# Recognition of a bacterial DUF2945 domain-containing protein by a nanobody

Target: MSSFRAGDHVSWNAEAHRVTGFIIEICSADIDFNGLTHHATQHEPRYFIKPDNSDDIAIHSASALTKIDPGLL

Starting nanobody, numbered sequentially along the chain: QVQLQESGGGLVQPGGSLRLSCAASGSTFSILLMGWYRQPPGKQREWVATILRSGETSYADSVKGRFAISRDNAKNTVYLQMNDLKPEDTAVYYCNAFQDGSYSWGQGTQVTVSS

Structure prediction before any mutation:
Amino acid sequence: MSSFRAGDHVSWNAEAHRVTGFIIEICSADIDFNGLTHHATQHEPRYFIKPDNSDDIAIHSASALTKIDPGLL
Amino acid sequence: QVQLQESGGGLVQPGGSLRLSCAASGSTFSILLMGWYRQPPGKQREWVATILRSGETSYADSVKGRFAISRDNAKNTVYLQMNDLKPEDTAVYYCNAFQDGSYSWGQGTQVTVSS
């Protein structure tokens, strides 16, 4: 079962590189974003992510994401 | 459900500016995003800009750098500031909102850019 939440720092693959960002919203129903329809369900939600080094919001399922431990300060 | 009312459309010369407003009323508690779409004459409706509940924004390539979407939470109102308007920006502009798995749409406001 996925345990991702808004505020989690995550990584995924983009263009053969690992990229990172923070989850900002979770959607459990089909939604149009940026002119495209993204399929989602309660069991397979879509995660909206603000990339650390881009202004372009990313959208992924849990299977594409890896949680990053923020570490201790 | 959410009710949406657009305003601020009109006739403007190329290079001019307009600010569109979209007032939301009803059950607005769970709105995840609001957006602007436009339908140019004889064309299909196309996406323009989105603002997420978190405040993050996104824009179509054709309007980046000229249009800005913003939100006033106290008024439950979203704005589209349109600068450096071009004839190809002529369209009916629609606001929408996504809440609880469904969309609500406004009735549209006409923007005409002509000399």
């Amino acid at each position: 079962m996925s345990s991702f939440r808004a505020g989690d720092h995550v990584s995924w693959n983009a263009e053969a590189h690992r990229v990172t960002g923070f989850i900002i919203e979770i959607c459990s129903a089909d939604i149009d974003f940026n002119g495209l329809t993204h399929h989602a369900t309660q069991h397979e939600p879509r995660y909206f992510i603000k990339p650390d080094n881009s202004d372009d919001i990313a959208i992924h399922s849990a299977s594409a994401l890896t949680k990053i431990d923020p570490g201790l300060l | 459900q959410v009710q949406l009312q657009e305003s601020g459309g009109g006739l403007v010369q190329p290079g001019g500016s307009l600010r569109l407003s979209c007032a939301a009323s009803g059950s607005t508690f769970s709105i995840l995003l609001m957006g602007w779409y436009r339908q140019p004459p004889g064309k299909q409706r196309e996406w323009v800009a989105t603002i997420l509940r978190s405040g993050e924004t996104s824009y179509a390539d054709s309007v980046k750098g000229r249009f800005a979407i913003s939100r006033d939470n106290a008024k439950n109102t979203v704005y589209l500031q349109m600068n450096d308007l071009k004839p190809e920006d002529t369209a009916v502009y629609y606001c929408n909102a996504f809440q609880d798995g469904s969309y609500s749409w406004g009735q549209g406001t006409q923007v005409t850019v002509s000399s």

All structures and binding effects here are predicted rather than measured, and may be mistaken.

## 1. Leu52→Arg/Arg53→Lys/Ser58→His

For this CDR2 mutant, the predicted strength of binding shrinks. In the reference, initially the starting nanobody, Leu52 rests against target Phe33 and Phe48, Arg53 forms a salt bridge with target Glu25, and Ser58 hydrogen-bonds to target Asn34. The mutant cannot be placed reliably, but a charge on that aromatic surface is a plausible liability.

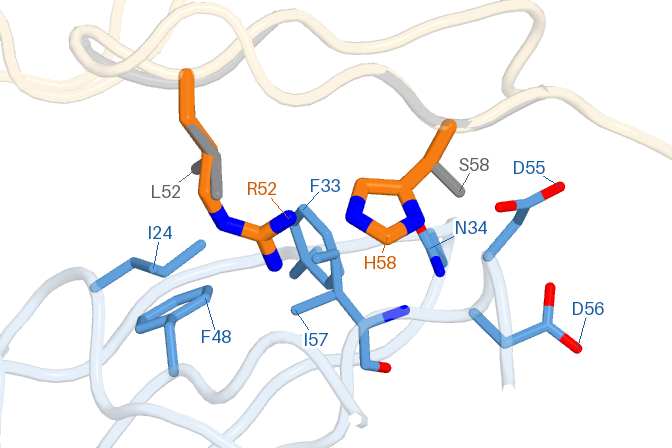
Leu52→Arg/Ser58→His overlaid on the reference pose near target Phe33, Asn34 and Phe48, with old side chains gray, new ones orange and target residues blue. The close-ups each come from a single predicted structure, whose polar contacts are dashed; the text counts only contacts that most of the models share.

## 2. Arg53→Ala/Phe98→Leu/Tyr103→Trp

The modelled interface after these substitutions is plausibly less stable. Alanine cannot keep the salt bridge. In CDR3, Phe98 covers target Cys27, Asp30 and Ile31, while Tyr103 meets Ile31 and hydrogen-bonds to the target's Asp32 backbone. How their replacements sit is unresolved.

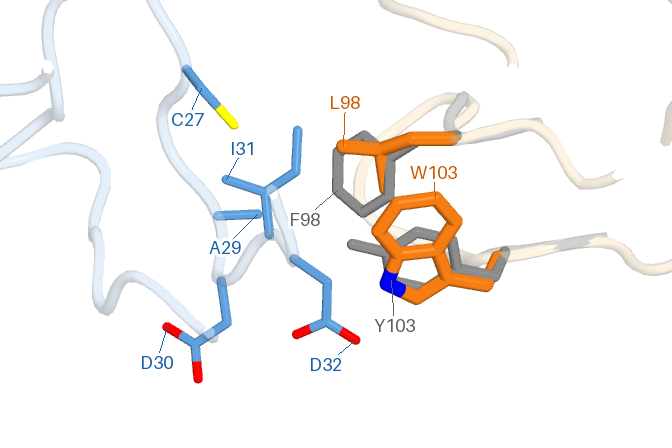
Phe98→Leu/Tyr103→Trp overlaid on the reference pose near target Cys27, Ile31 and Asp32.

## 3. Glu56→Trp/Ser102→Arg

If tested, this mutant should come out behind the reference. Glu56 in CDR2 lies against target Lys50 and Ile57; Ser102 in CDR3 has no lasting contact. Tryptophan may be too bulky, though without a dependable binding geometry the added arginine cannot be cleared.

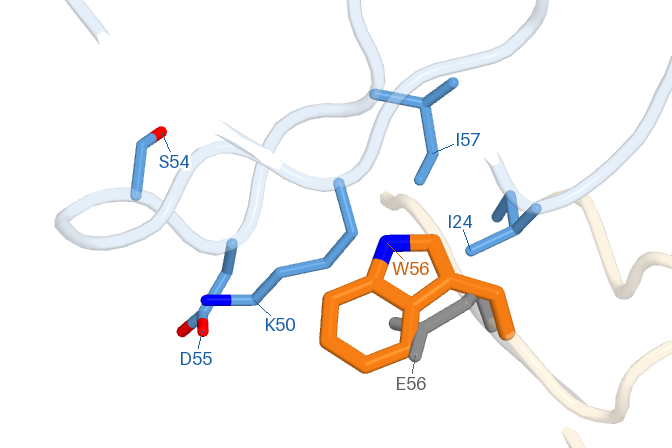
Glu56→Trp beside target Ile24, Lys50 and Ile57.

## 4. Leu32→Met/Leu33→Phe

This pair in CDR1 is predicted to disfavor binding. The binder's Leu32 touches target Cys27, and its Leu33 touches target Ile31. The mutant's placement is uncertain. Both replacements remain hydrophobic, suggesting a problem of shape.

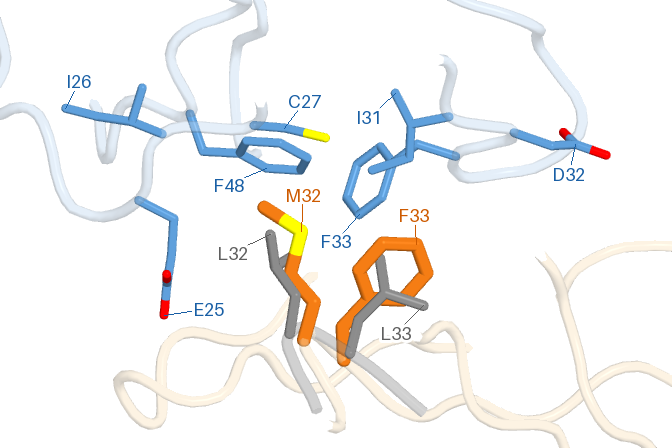
Leu32→Met/Leu33→Phe near target Cys27 and Ile31.

## 5. Glu56→Tyr/Tyr103→His

According to the structural model, these substitutions increase binding. Tyr56 keeps the contacts with target Lys50 and Ile57 and reaches Ile24, its ring apparently suiting these aliphatic surfaces. His103 retains the contact with target Ile31 and the backbone hydrogen bond to Asp32, against which it now also packs. Binder Thr50 gains a hydrogen bond to target Asn34. The pair is carried forward together as the new reference.

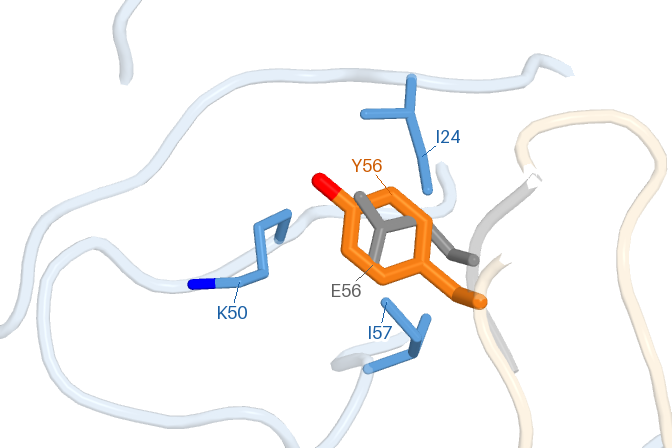
Glu56→Tyr beside target Ile24, Lys50 and Ile57.

## 6. Leu52→Ile/Ser54→Asn

Predicted binding weakens for this mutant. Leu52 now lies against target Phe33 and Ile57, and Ser54, also in CDR2, grazes target Ile24 and Glu25. Isoleucine's earlier branching or asparagine's extra size could spoil the fit, but the mutant's position is too uncertain to tell.

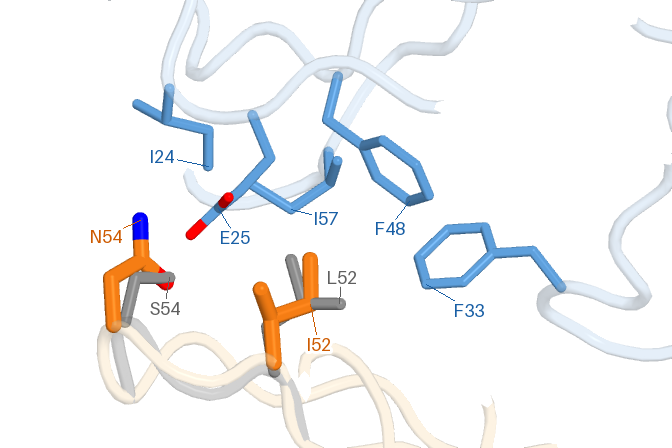
Leu52→Ile/Ser54→Asn near target Ile24, Glu25, Phe33 and Ile57.

## 7. Tyr56→Val/His103→Tyr

The modelled interface is plausibly much less stable, and no trustworthy arrangement emerges. Valine is probably too short to span target Ile24, Lys50 and Ile57 as Tyr56 does. Position 103 simultaneously reverts to its starting residue, so the two effects cannot be separated.

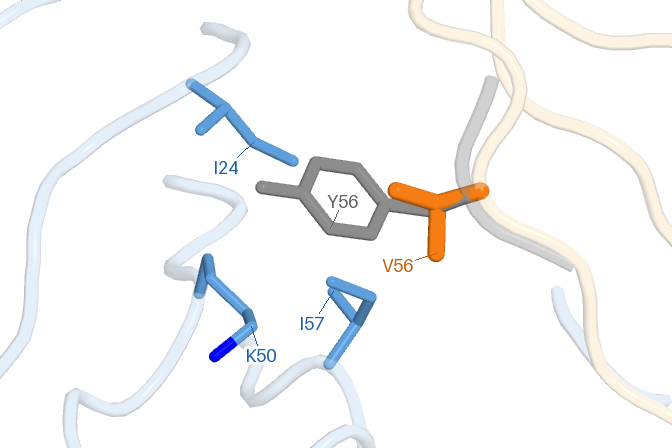
Tyr56→Val overlaid on the reference pose near target Ile24, Lys50 and Ile57.

## 8. Leu33→Val/Leu52→Phe

In a test, this mutant should fall far behind the reference. Both binder leucines meet the target's Phe33, with Leu33 also touching target Ile31 and Leu52 target Ile57. Shortening one may leave a gap, and enlarging the other may crowd the ring, although no reliable complex confirms either.

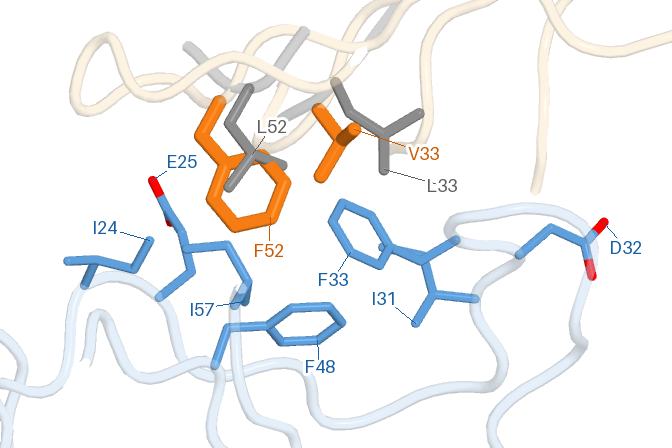
Leu33→Val/Leu52→Phe around target Ile31, Phe33 and Ile57.

## 9. Ser58→Gln/Phe98→Leu/Gly101→Met

Together these substitutions disfavor binding in the model. Gln58 leans on target Phe33, giving up serine's hydrogen bond to Asn34. Leu98 keeps only target Cys27, while Met101 in CDR3 reaches target Ser28 and Gln42.

Binder Thr50 loses its bond to Asn34, and His103 moves its hydrogen bond from the target's Asp32 backbone to that of Asp30. Framework Tyr37 gains one to Asp32, apparently too little compensation.

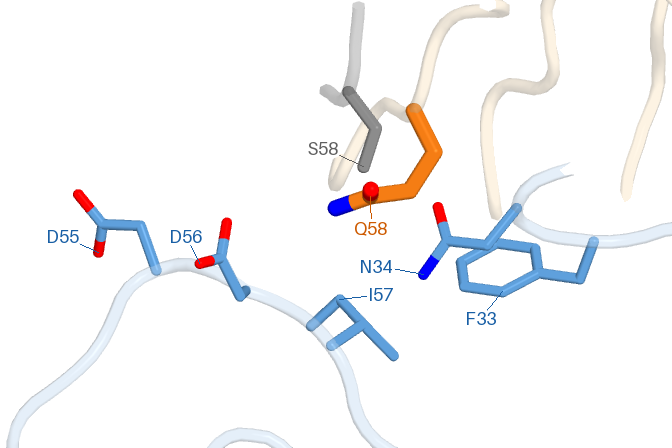
Ser58→Gln beside target Phe33 and Asn34.

## 10. Leu32→Tyr/Ser58→Gly/Gly101→Pro

The structural model indicates decreased binding. Binder Leu32 touches target Glu25 in the reference, whereas Tyr32 finds no stable partner. Gly58 lacks the hydroxyl that bonds to target Asn34, and Pro101 only brushes target Ala29. The hydrogen bonds from binder Thr50 and His103 also disappear, probably outweighing the new contacts of framework Tyr37 and Trp47 with target Asp32.

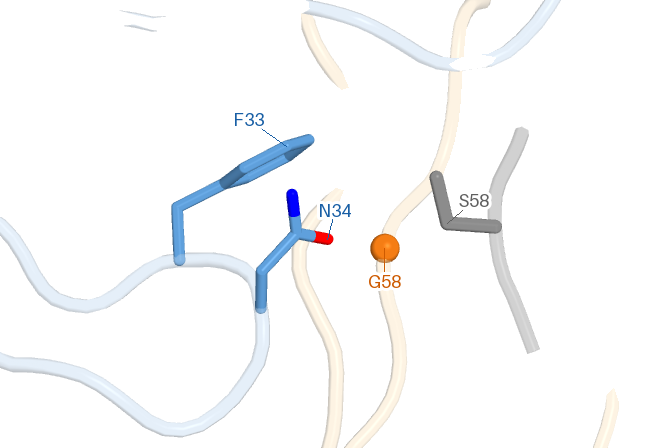
Ser58→Gly beside target Phe33 and Asn34.

## 11. Leu33→Gly/Ser58→Glu

The computed strength of binding shrinks sharply, and the mutant has no well-defined position. Glycine removes the side chain covering target Ile31 and Phe33, a likely loss of hydrophobic burial. Glutamate puts a longer, charged group where serine bonds to target Asn34.

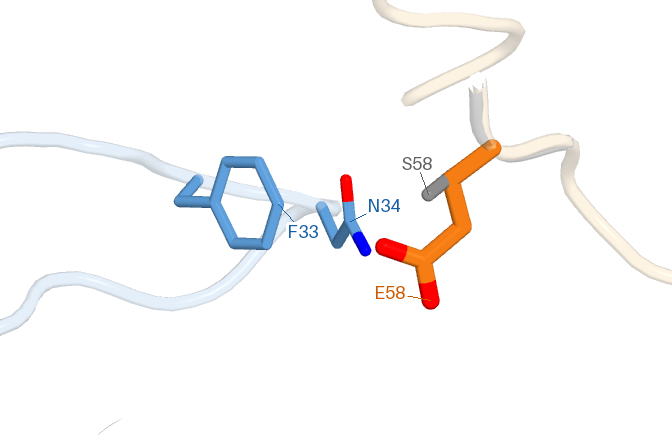
Ser58→Glu overlaid on the reference pose near target Phe33 and Asn34.

## 12. Phe98→Trp/His103→Asp

The predicted interface is plausibly far less stable. Tryptophan may overfill the space at target Cys27 and Ile31, and aspartate brings negative charge near target Asp30 and Asp32. Both explanations are tentative, since the mutant cannot be positioned with assurance.

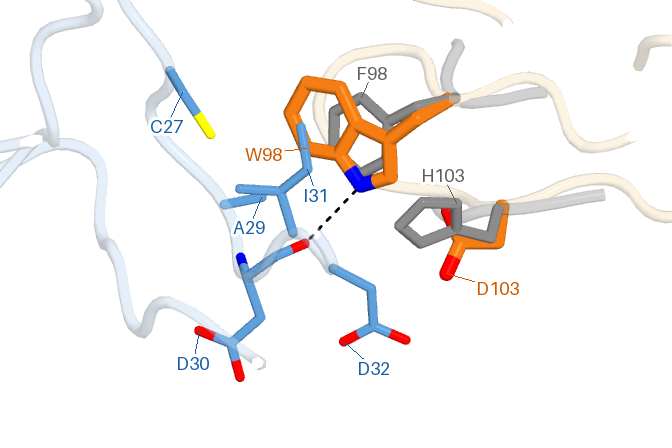
Phe98→Trp/His103→Asp near target Cys27, Asp30, Ile31 and Asp32.

## 13. Arg53→Tyr/Phe98→Ile

If tested, this mutant should come out far ahead of the reference. The salt bridge to target Glu25 gives way to a hydrogen bond from the Tyr53 backbone. Ile98 keeps target Cys27 and Ile31 but releases Asp30.

The whole nanobody shifts: its Leu33 reaches Cys27, its Tyr37 hydrogen-bonds to target Asp32, and its Trp47, Thr50 and Ser58 lose their interactions with target Asn34. The Tyr37 bond also appears in mutants 9 and 10, so the gain more likely reflects the overall reseating. This mutant becomes the reference.

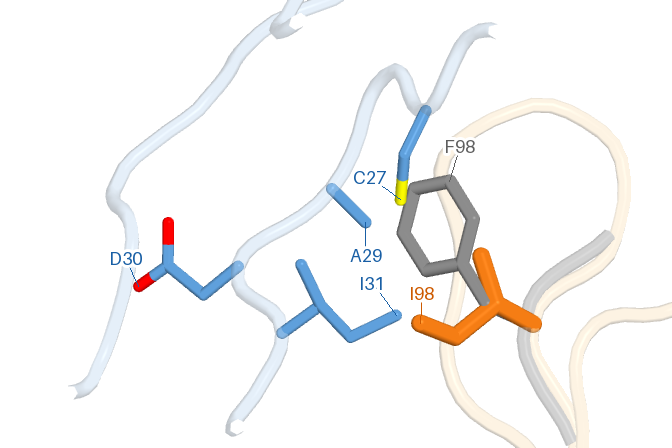
Phe98→Ile near target Cys27, Asp30 and Ile31, with the previous binder overlaid on the new pose.

## 14. Leu33→Met/Tyr53→Val/Ser102→Val

This combination is predicted to favor binding. Flexible Met33 keeps target Cys27 and Ile31 and extends to Glu25. Val53 preserves the backbone hydrogen bond to Glu25 and adds packing against it. Val102, like serine, only skims target Ala29, so closer enclosure of Glu25 is the likelier explanation. All three pass into the reference.

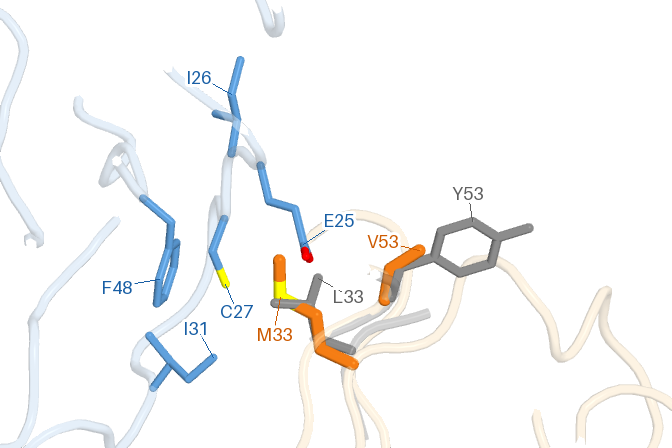
Leu33→Met/Tyr53→Val around target Glu25, Cys27 and Ile31.

## 15. Ser58→Trp/Gly101→Val

According to the model, these substitutions greatly decrease binding, leaving the complex poorly defined. Ser58 now sits against target Phe33 and hydrogen-bonds to the Asn34 backbone, a niche probably too tight for tryptophan. Gly101 scarcely meets target Ser28 and Ala29, but valine could restrict the loop's conformation.

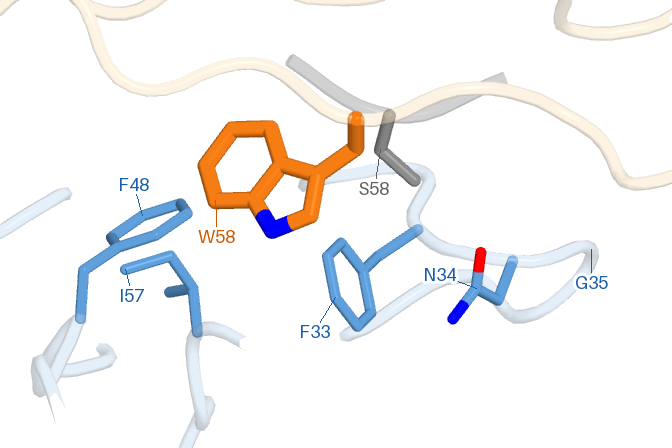
Ser58→Trp near target Phe33, Asn34 and Gly35.

## 16. Met33→Leu/Ile98→Phe/His103→Tyr

With these starting residues restored, predicted binding drops steeply. Leu33 retains only target Ile31, and Phe98 again touches target Asp30. Tyr103 bonds to the target's Asp32 backbone, whereas His103 in the reference bonds to that of Asp30.

The nanobody shifts, and its Tyr37 and Trp47 leave Asp32. Several starting contacts return, suggesting that the larger rings favor the earlier, less favorable seating.

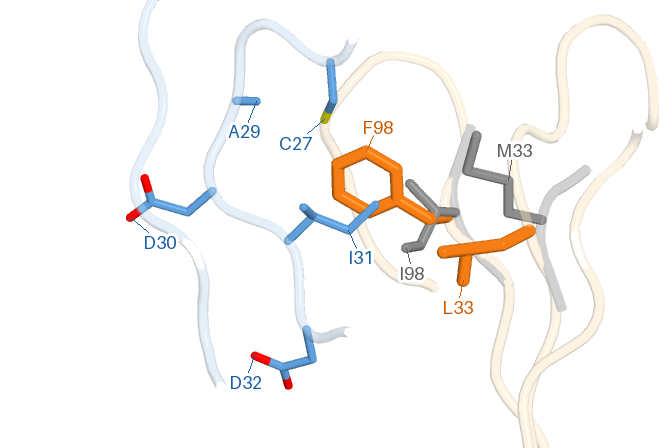
Met33→Leu/Ile98→Phe near target Cys27, Asp30 and Ile31, with the previous binder overlaid on the new pose.

## 17. Met33→Leu/Ser58→Gln

The computed interface is plausibly much less stable, with no credible placement. Leucine may forfeit methionine's reach to target Glu25, and glutamine may be too long to reproduce serine's bond to the target's Asn34 backbone. Neither effect is isolated.

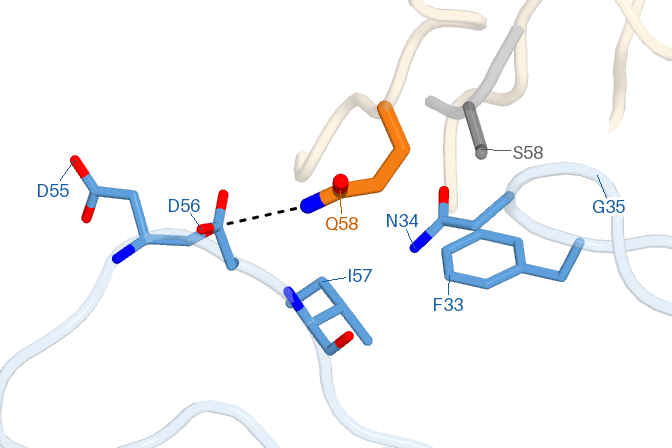
Ser58→Gln near target Phe33, Asn34 and Gly35.

## What the target asks of a binder

The best design is mutant 14, predicted to bind far better than the start through a confidently modelled interface. It carries Leu33→Met/Arg53→Val/Glu56→Tyr/Phe98→Ile/Ser102→Val/Tyr103→His.

Final sequence: QVQLQESGGGLVQPGGSLRLSCAASGSTFSILMMGWYRQPPGKQREWVATILVSGYTSYADSVKGRFAISRDNAKNTVYLQMNDLKPEDTAVYYCNAIQDGVHSWGQGTQVTVSS

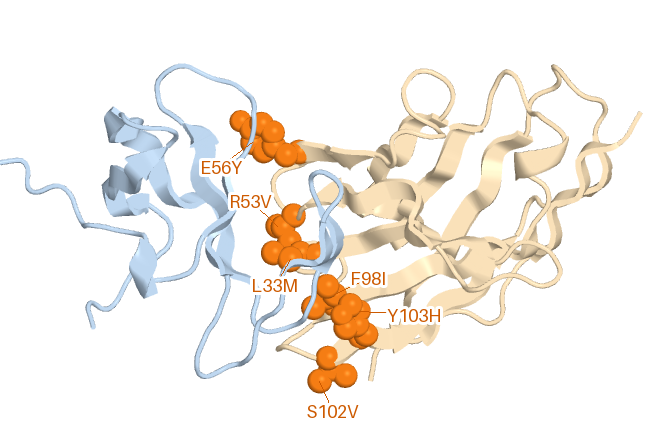
The final complex, with the target pale blue, the binder pale orange and side chains that differ from the start as orange spheres.

The predictions favor closely fitted nonpolar side chains: flexible Met33 and compact Ile98 over target Cys27 and Ile31, Leu52 against target Phe33 and Phe48, and aromatic Tyr56 across target Ile24 and Ile57.

They also favor neutral hydrogen-bonding partners for the target's acidic residues. Binder Ser54 and the Val53 backbone engage Glu25, with no need for the original salt bridge. Binder Tyr37 and Thr50 hold Asp32, with Trp47 packed alongside, and His103 meets the Asp30 backbone. Position 58 appears to want a small hydroxyl beside target Asn34, since every mutant replacing its serine ranks lower.

The predictions discourage replacing Leu52, shortening residues 33 or 56, putting tryptophan at 56 or 98, and adding acid at 58 or 103. Because substitutions always come in groups, each single-position preference remains an inference.